# Side-chain substitutions in a minibinder against a MobA-like protein

A tyrosine sits on a loop just past the end of a short helix, offering a binder both an aromatic ring and a hydroxyl. Around it lie a second helix and several acidic side chains. This site belongs to our target, a MobA-like NTP transferase domain-containing protein from Cytophagia.

Target sequence: MKSVHGLILCGGKSTRMGQDKTSVMLQGKPLLTYSIELFASLNIDFHLSVNPNQKELIENYPSVIDQFEAVGPLGGILTGLKSIGKDLLIIPVDMPQLTKNLLLKLVDAFGNHELVRCFQRNGRIEPFPSLWKSEATSLLNELLDERELSLQKCITRLPHHLSDSTDSEVFRNLNYPEDLG

Starting minibinder, 70 residues: MSDKPILDRKFTEEEAEQLEAILKAGTGEPFEFDGVTATRVKGMYNNKGRIVIFILYDKDDELVALLDSE

This is the structural model for those sequences.
Amino acid sequence: MKSVHGLILCGGKSTRMGQDKTSVMLQGKPLLTYSIELFASLNIDFHLSVNPNQKELIENYPSVIDQFEAVGPLGGILTGLKSIGKDLLIIPVDMPQLTKNLLLKLVDAFGNHELVRCFQRNGRIEPFPSLWKSEATSLLNELLDERELSLQKCITRLPHHLSDSTDSEVFRNLNYPEDLG
Amino acid sequence: MSDKPILDRKFTEEEAEQLEAILKAGTGEPFEFDGVTATRVKGMYNNKGRIVIFILYDKDDELVALLDSE
Repeated sequence: MKSVHGLILCGGKSTRMGQDKTSVMLQGKPLLTYSIELFASLNIDFHLSVNPNQKELIENYPSVIDQFEAVGPLGGILTGLKSIGKDLLIIPVDMPQLTKNLLLKLVDAFGNHELVRCFQRNGRIEPFPSLWKSEATSLLNELLDERELSLQKCITRLPHHLSDSTDSEVFRNLNYPEDLG
Repeated sequence: MSDKPILDRKFTEEEAEQLEAILKAGTGEPFEFDGVTATRVKGMYNNKGRIVIFILYDKDDELVALLDSE
């Protein structure tokens, strides 16, 4: 199996200021814990991608601090690629229903001639989970310098492949858990 | 994957010393920790080089414990 490194995107939330989903509880467990357990179950080392103001995360987890302001998830992706220097399996903290088997399908299919791999569903790109070669760094940096801030457009403008999936639930983003128990 | 709950709690200083010794030895021999049986320990470090997470796996490489500092 190819050796990959995990990156959990913990910064760059919605347009609402100050919302930090890492500590939001789902069924008695913080969202961050779901992501950590997922990578741990795959025996994948990881870093959190965090904003500079998330000091508790910086202190208590392996982390990279997002060097780009106001560019959404692309900032964390590029910072992670630059700082870690490895191929990255990237998941956001707000997708707690991602499974080990879904990630393994992505890793097993990751090819030599692509810089990004993610899923598609019903003709739509699912940008996460995604695999990024470290070699994507320079091209992604060029796209960001051109002000291409759409993650889907960045993926389609890079050498990429899309794996098919019919499962909708594993890709669900949780903006606010219904059960804050 | 496994449906059973994993052990998920804070580790003590004494437990950290135990787990670091097992990690350093790297023998793969089974050991008991707070009701779970494991064979391997992984440590994850913060940016200051302090281990902040211990991860325990059983003989089948299944996750059995996730232990945080503090």

Each complex here is a computed model, so every binding outcome is a prediction and none is a measurement. Each variant is built on, and compared with, the best design so far, called the parent. Substitutions are always in the binder, and target residues are identified as such.

## 1. Y45R

Y45, on strand 3, only grazes target P62. With arginine there, the model finds the binder far more likely to bind, and this variant becomes the parent. R45 is just as peripheral, so the contacts do not explain the gain. Added positive charge may suit this acidic site at a distance.

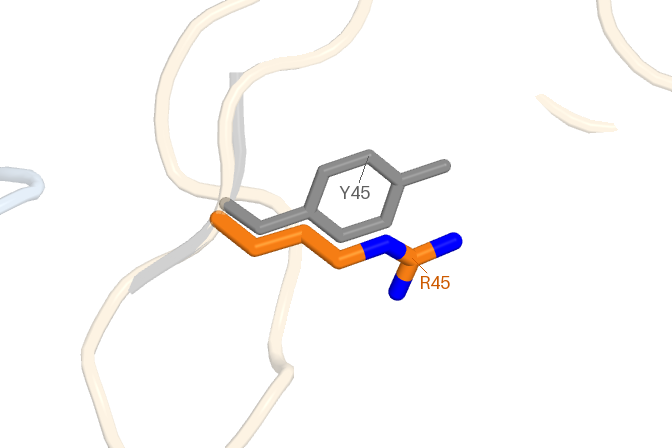
Y45R, with the old side chain gray and the new one orange; target residues, blue in close-ups, are too distant to be drawn here. Throughout, dashed lines are the polar contacts of just the one model drawn; some don't hold up in repeat predictions, and the text doesn't count them.

## 2. I6H/V52L

Loop residue I6 rests against target E37, while V52, on strand 4, lies against target N60 and Y61. The pair makes predicted binding far less likely, and the parent stays. No reliable pose emerges, so there are no new contacts to inspect, and the two effects cannot be separated.

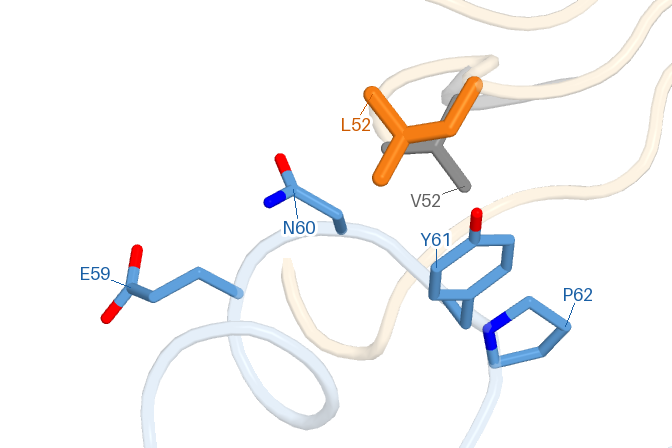
V52L with target E59, N60, Y61 and P62.

## 3. V52M

Here the valine against target N60 and Y61 changes alone. By the model, this variant is less likely to bind, and it is dropped. M52 keeps target N60 but loses the tyrosine, while M44, I53 and Y57 lose contacts with target P62, F46 and N43, respectively. A long, flexible side chain probably fits less neatly than compact valine and unsettles the surrounding sheet.

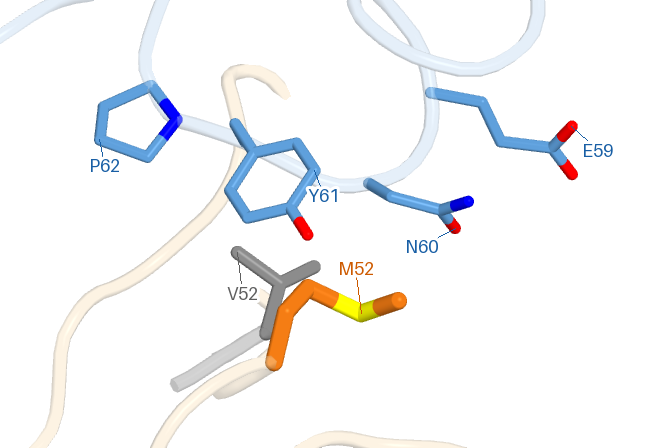
V52M beside target E59, N60, Y61 and P62.

## 4. L66F

L66, on strand 5, meets the target helix at I36 and E37. Phenylalanine leaves the design far less likely to bind in the model, so leucine stays. The binder can no longer be placed with confidence, perhaps because a rigid ring is too bulky between sheet and helix here.

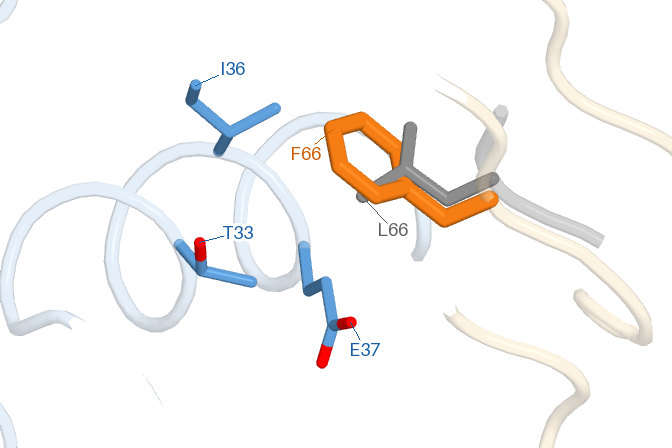
L66F with target T33, I36 and E37.

## 5. D8I/E70Q

D8, on strand 1, holds its negative charge near that of target E37, and the terminal E70 just brushes target N60. Binding is predicted to be far more likely, and both substitutions are carried forward.

I8 now sits against target T33, Q70 lies on target N60 and Y61, and D68 gains a hydrogen bond to that tyrosine. Removing two carboxylates plausibly relieves repulsion while improving packing, though neither substitution can take the credit alone.

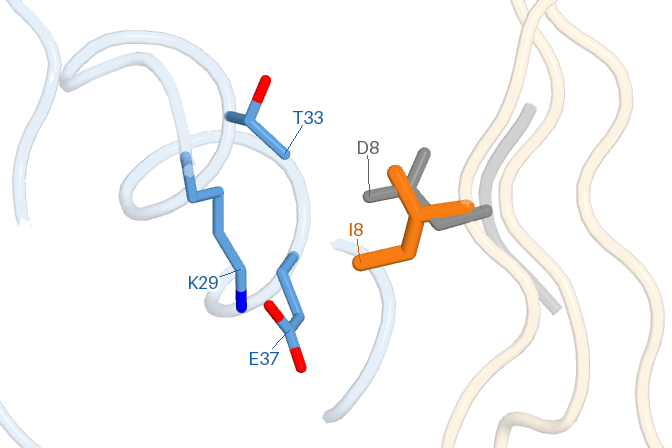
D8I with target K29, T33 and E37.

## 6. K42H/N46D

K42, on strand 3, hydrogen-bonds to target N43 and forms a salt bridge with target D45. Loop residue N46 hydrogen-bonds to the backbone of target E59. The model rates this variant far less likely to bind, and it is set aside.

H42 still touches and hydrogen-bonds to target D45, but the salt bridge is gone, and D46 loses the backbone bond. K48 and R50 also lose their salt bridges to target E59, and M44 leaves target P62. Removing a positive charge while adding a negative one probably suits this acidic surface poorly.

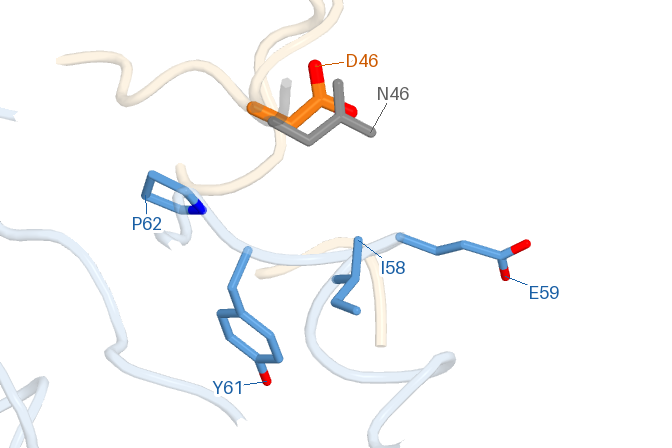
N46D near target I58, E59, Y61 and P62.

## 7. M44E/K48Y

M44, on strand 3, lies across target D45, F46 and P62, while loop residue K48 pairs with target E59. The result is far less likely to bind, by the model, and the parent stands. No dependable pose is available, but a carboxylate beside target D45 and the removal of a salt-bridging lysine could both hurt.

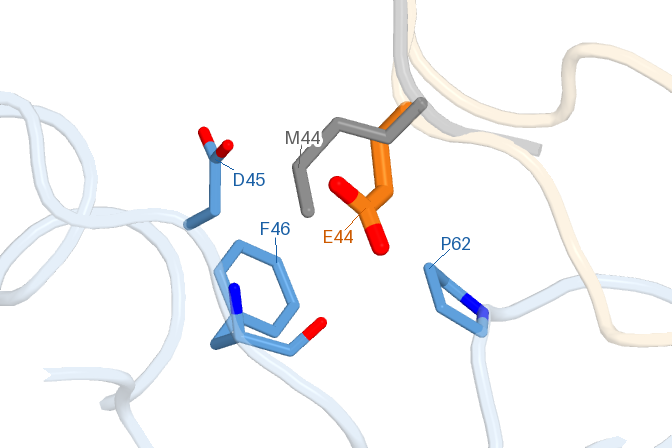
M44E laid onto the parent's pose, with target D45, F46 and P62.

## 8. I6H/N47L

I6 contacts target E37, and loop residue N47 hydrogen-bonds to the backbone of target S63. In the model this variant is about as likely to bind as the parent, which is retained.

H6 stays against target E37 and adds a hydrogen bond to it, L47 trades its backbone bond for contact with target I65, and K42 settles against target D45. These exchanges may balance out. Histidine's tolerance here points to V52L as the trouble in variant 2, although the backgrounds differ.

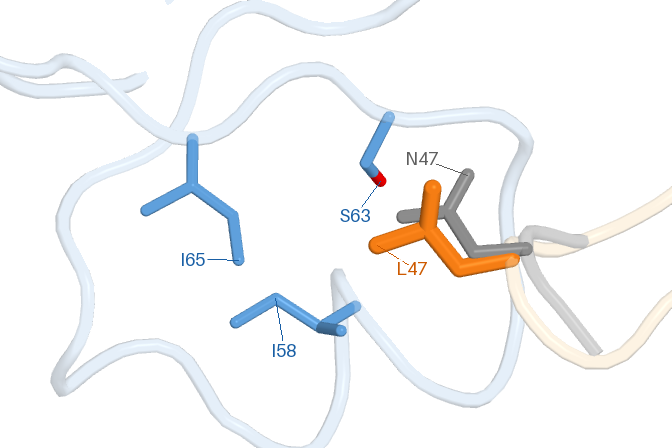
N47L with target I58, S63 and I65.

## 9. I8R

I8 rests on target T33. Arginine lowers the predicted likelihood of binding, so isoleucine remains. R8 only skims target T33, E37 and Y61, forming no salt bridge. R40 gains a hydrogen bond to target N43, but D68 loses its own to target Y61. Nonpolar packing seems worth more here than positive charge.

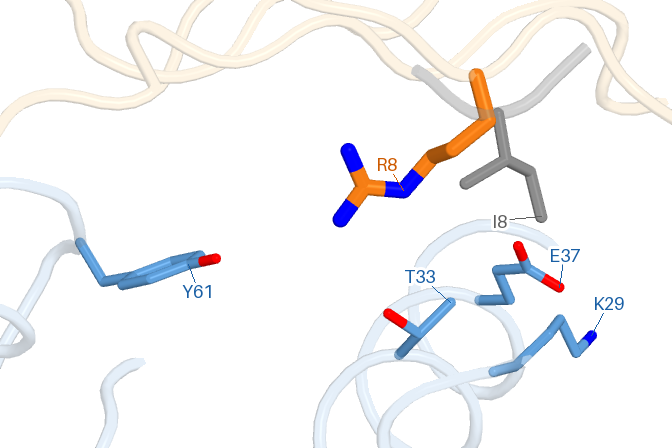
I8R among target K29, T33, E37 and Y61.

## 10. Y57R

Y57, on strand 4, hydrogen-bonds to target N43 and to the backbone of target A40. The variant comes out less likely to bind in the model and is not kept. R57 preserves both bonds and lies against target N43, and Q70 reaches target E56, but I55 comes off target A40. The ring may help seat that neighbouring hydrophobic contact.

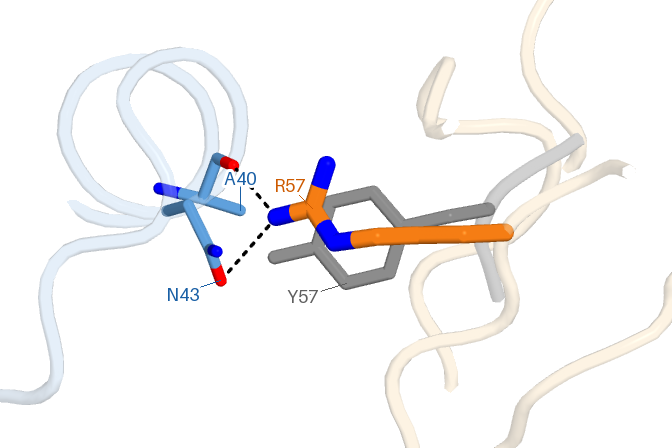
Y57R with target A40 and N43.

## 11. R40Q/V52S

R40, on strand 3, makes marginal contact with target N43, whereas V52 sits on target N60 and Y61. Together the substitutions make binding less likely, by the model, and neither is adopted.

Q40 has no stable partner, and S52 swaps packing for a hydrogen bond to the backbone of target N60. N47 gains a bond to target S63, but both salt bridges to target E59 disappear, as does M44's contact with target P62. The new bonds apparently cannot repay the lost packing and charge.

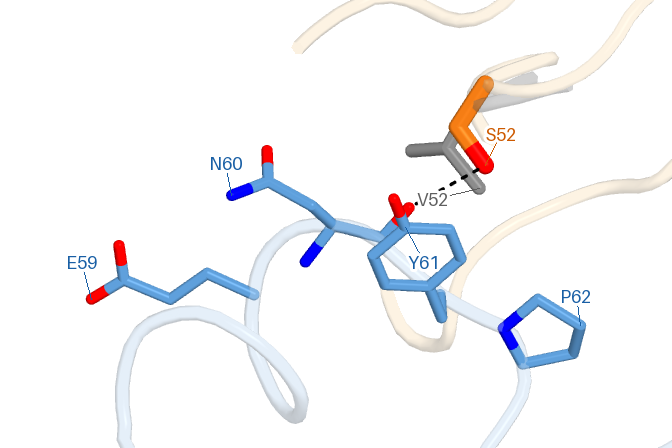
V52S with target E59, N60, Y61 and P62.

## 12. M44R/S69A

M44 covers target D45, F46 and P62, and S69, in the tail, hydrogen-bonds to target N60. The model judges the variant less likely to bind, leaving the parent in place.

R44 still meets target D45 and P62, but hydrogen-bonds to the backbone of target F46 instead of packing against that residue. A69 loses serine's bond, and Q70 slips off target N60 and Y61. Either change could account for the decline.

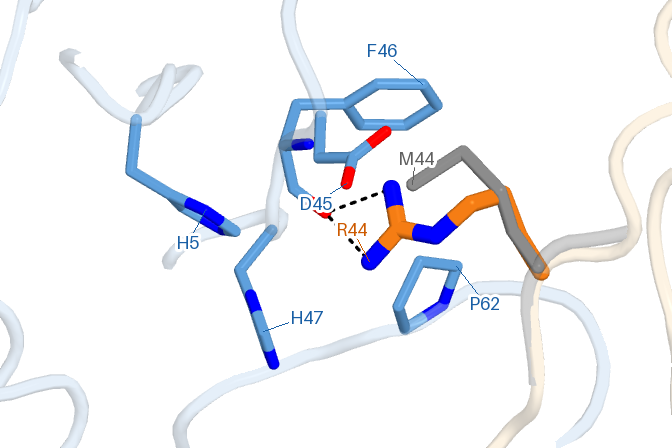
M44R with target H5, D45, F46, H47 and P62.

## 13. Y57R/Q70R

Y57 bonds to target A40 and N43, while Q70 lies over target N60 and Y61. This combination is predicted to be less likely to bind and is discarded. R57 behaves as before, with I55 again leaving target A40, and R70 scarcely reaches target E56 and N60. Since Y57R is unfavorable alone, the effect of Q70R remains unclear.

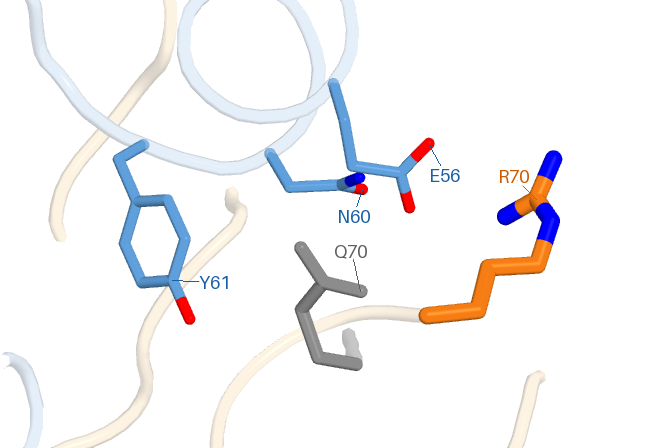
Q70R near target E56, N60 and Y61.

## 14. V52A

Alanine trims two methyl groups from the valine facing target N60 and Y61. Modelled binding becomes less likely, and valine stays. A52 reaches only target N60, and Q70 also loses target Y61. Like methionine and serine, alanine gives up the tyrosine contact, suggesting that valine's size and shape matter.

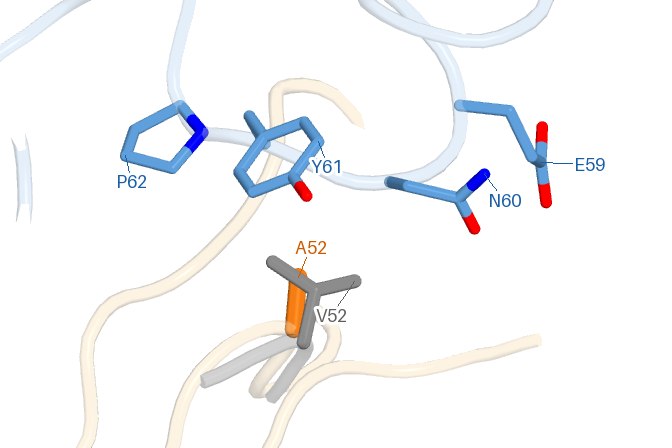
V52A beside target E59, N60, Y61 and P62.

## 15. S69N/Q70I

S69 hydrogen-bonds to target N60, and Q70 contacts target N60 and Y61. The predicted likelihood of binding is essentially unchanged, so the parent is kept. N69 preserves the bond, and I70 covers the same residues plus target E56. The tail seems to accept different side chains that do the same jobs.

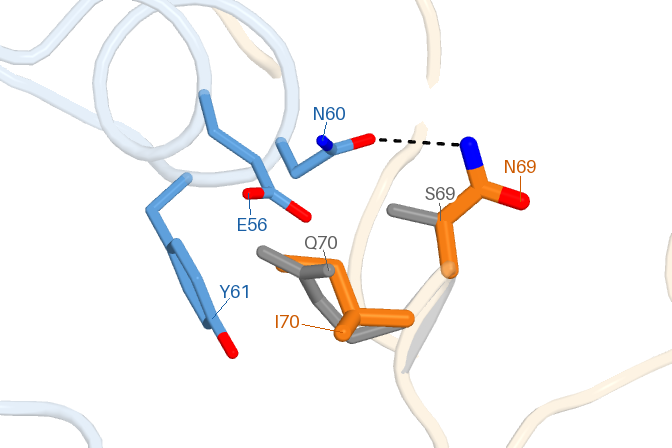
S69N/Q70I with target E56, N60 and Y61.

## 16. D68F

D68, on strand 5, hydrogen-bonds to target Y61. With phenylalanine, the design is more likely to bind, by the model, and the substitution is kept. F68 spans target T33, I36 and Y61, linking helix and loop. That packing, perhaps helped by removing another negative charge, appears to outweigh losing both the hydrogen bond and Q70's contact with the tyrosine.

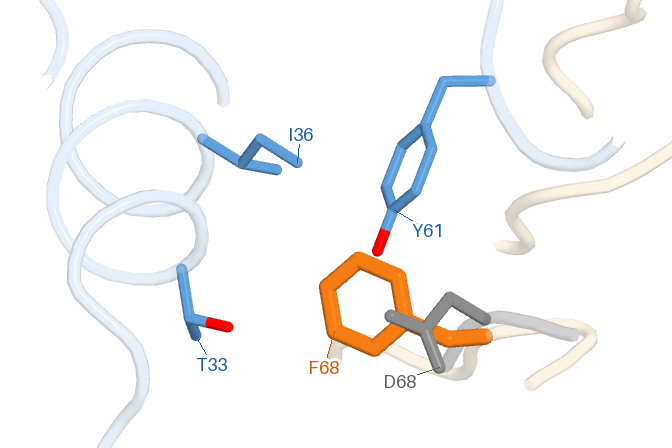
D68F with target T33, I36 and Y61.

## What this target wants

The best design overall is variant 16, carrying D8I/Y45R/D68F/E70Q. It is predicted to be far more likely to bind than the start, and its interface is modelled with confidence.

Final sequence: MSDKPILIRKFTEEEAEQLEAILKAGTGEPFEFDGVTATRVKGMRNNKGRIVIFILYDKDDELVALLFSQ

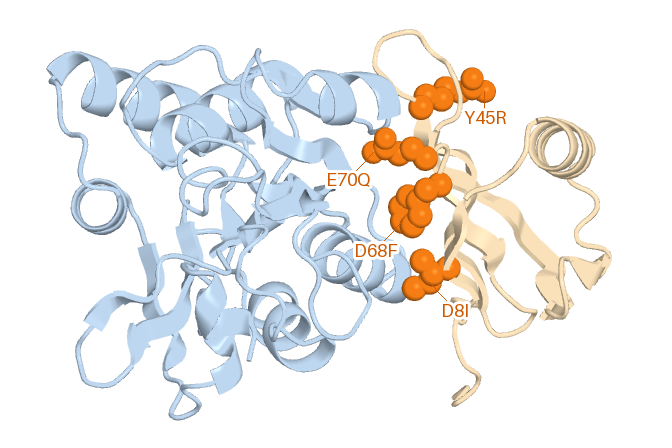
The final complex, with the target pale blue, the binder pale orange and side chains that differ from the start as orange spheres.

The predictions favor a fitted hydrophobic surface around target Y61 and the adjacent helix: valine at binder position 52, isoleucine at 8, leucine at 66 and phenylalanine at 68. I53, I55 and L63 add packing, though they are never varied. Methionine at 44 and tyrosine at 57 are preferred to the charged replacements tried, with the evidence at 44 coming only from paired substitutions.

Around this surface, they favor fewer binder carboxylates, arginine at 45, and positive partners for the target's acids: K42 for target D45, and K48 and R50 for target E59, whose backbone N46 also holds. Positions 6, 47, 69 and 70 appear more permissive.

The predictions argue against resizing V52, putting phenylalanine at 66 or giving up the salt bridges. Nor do they reward arginine everywhere: despite the site's acidity, variants that trade packing for it at 8, 44 or 57 are all modelled as less likely to bind.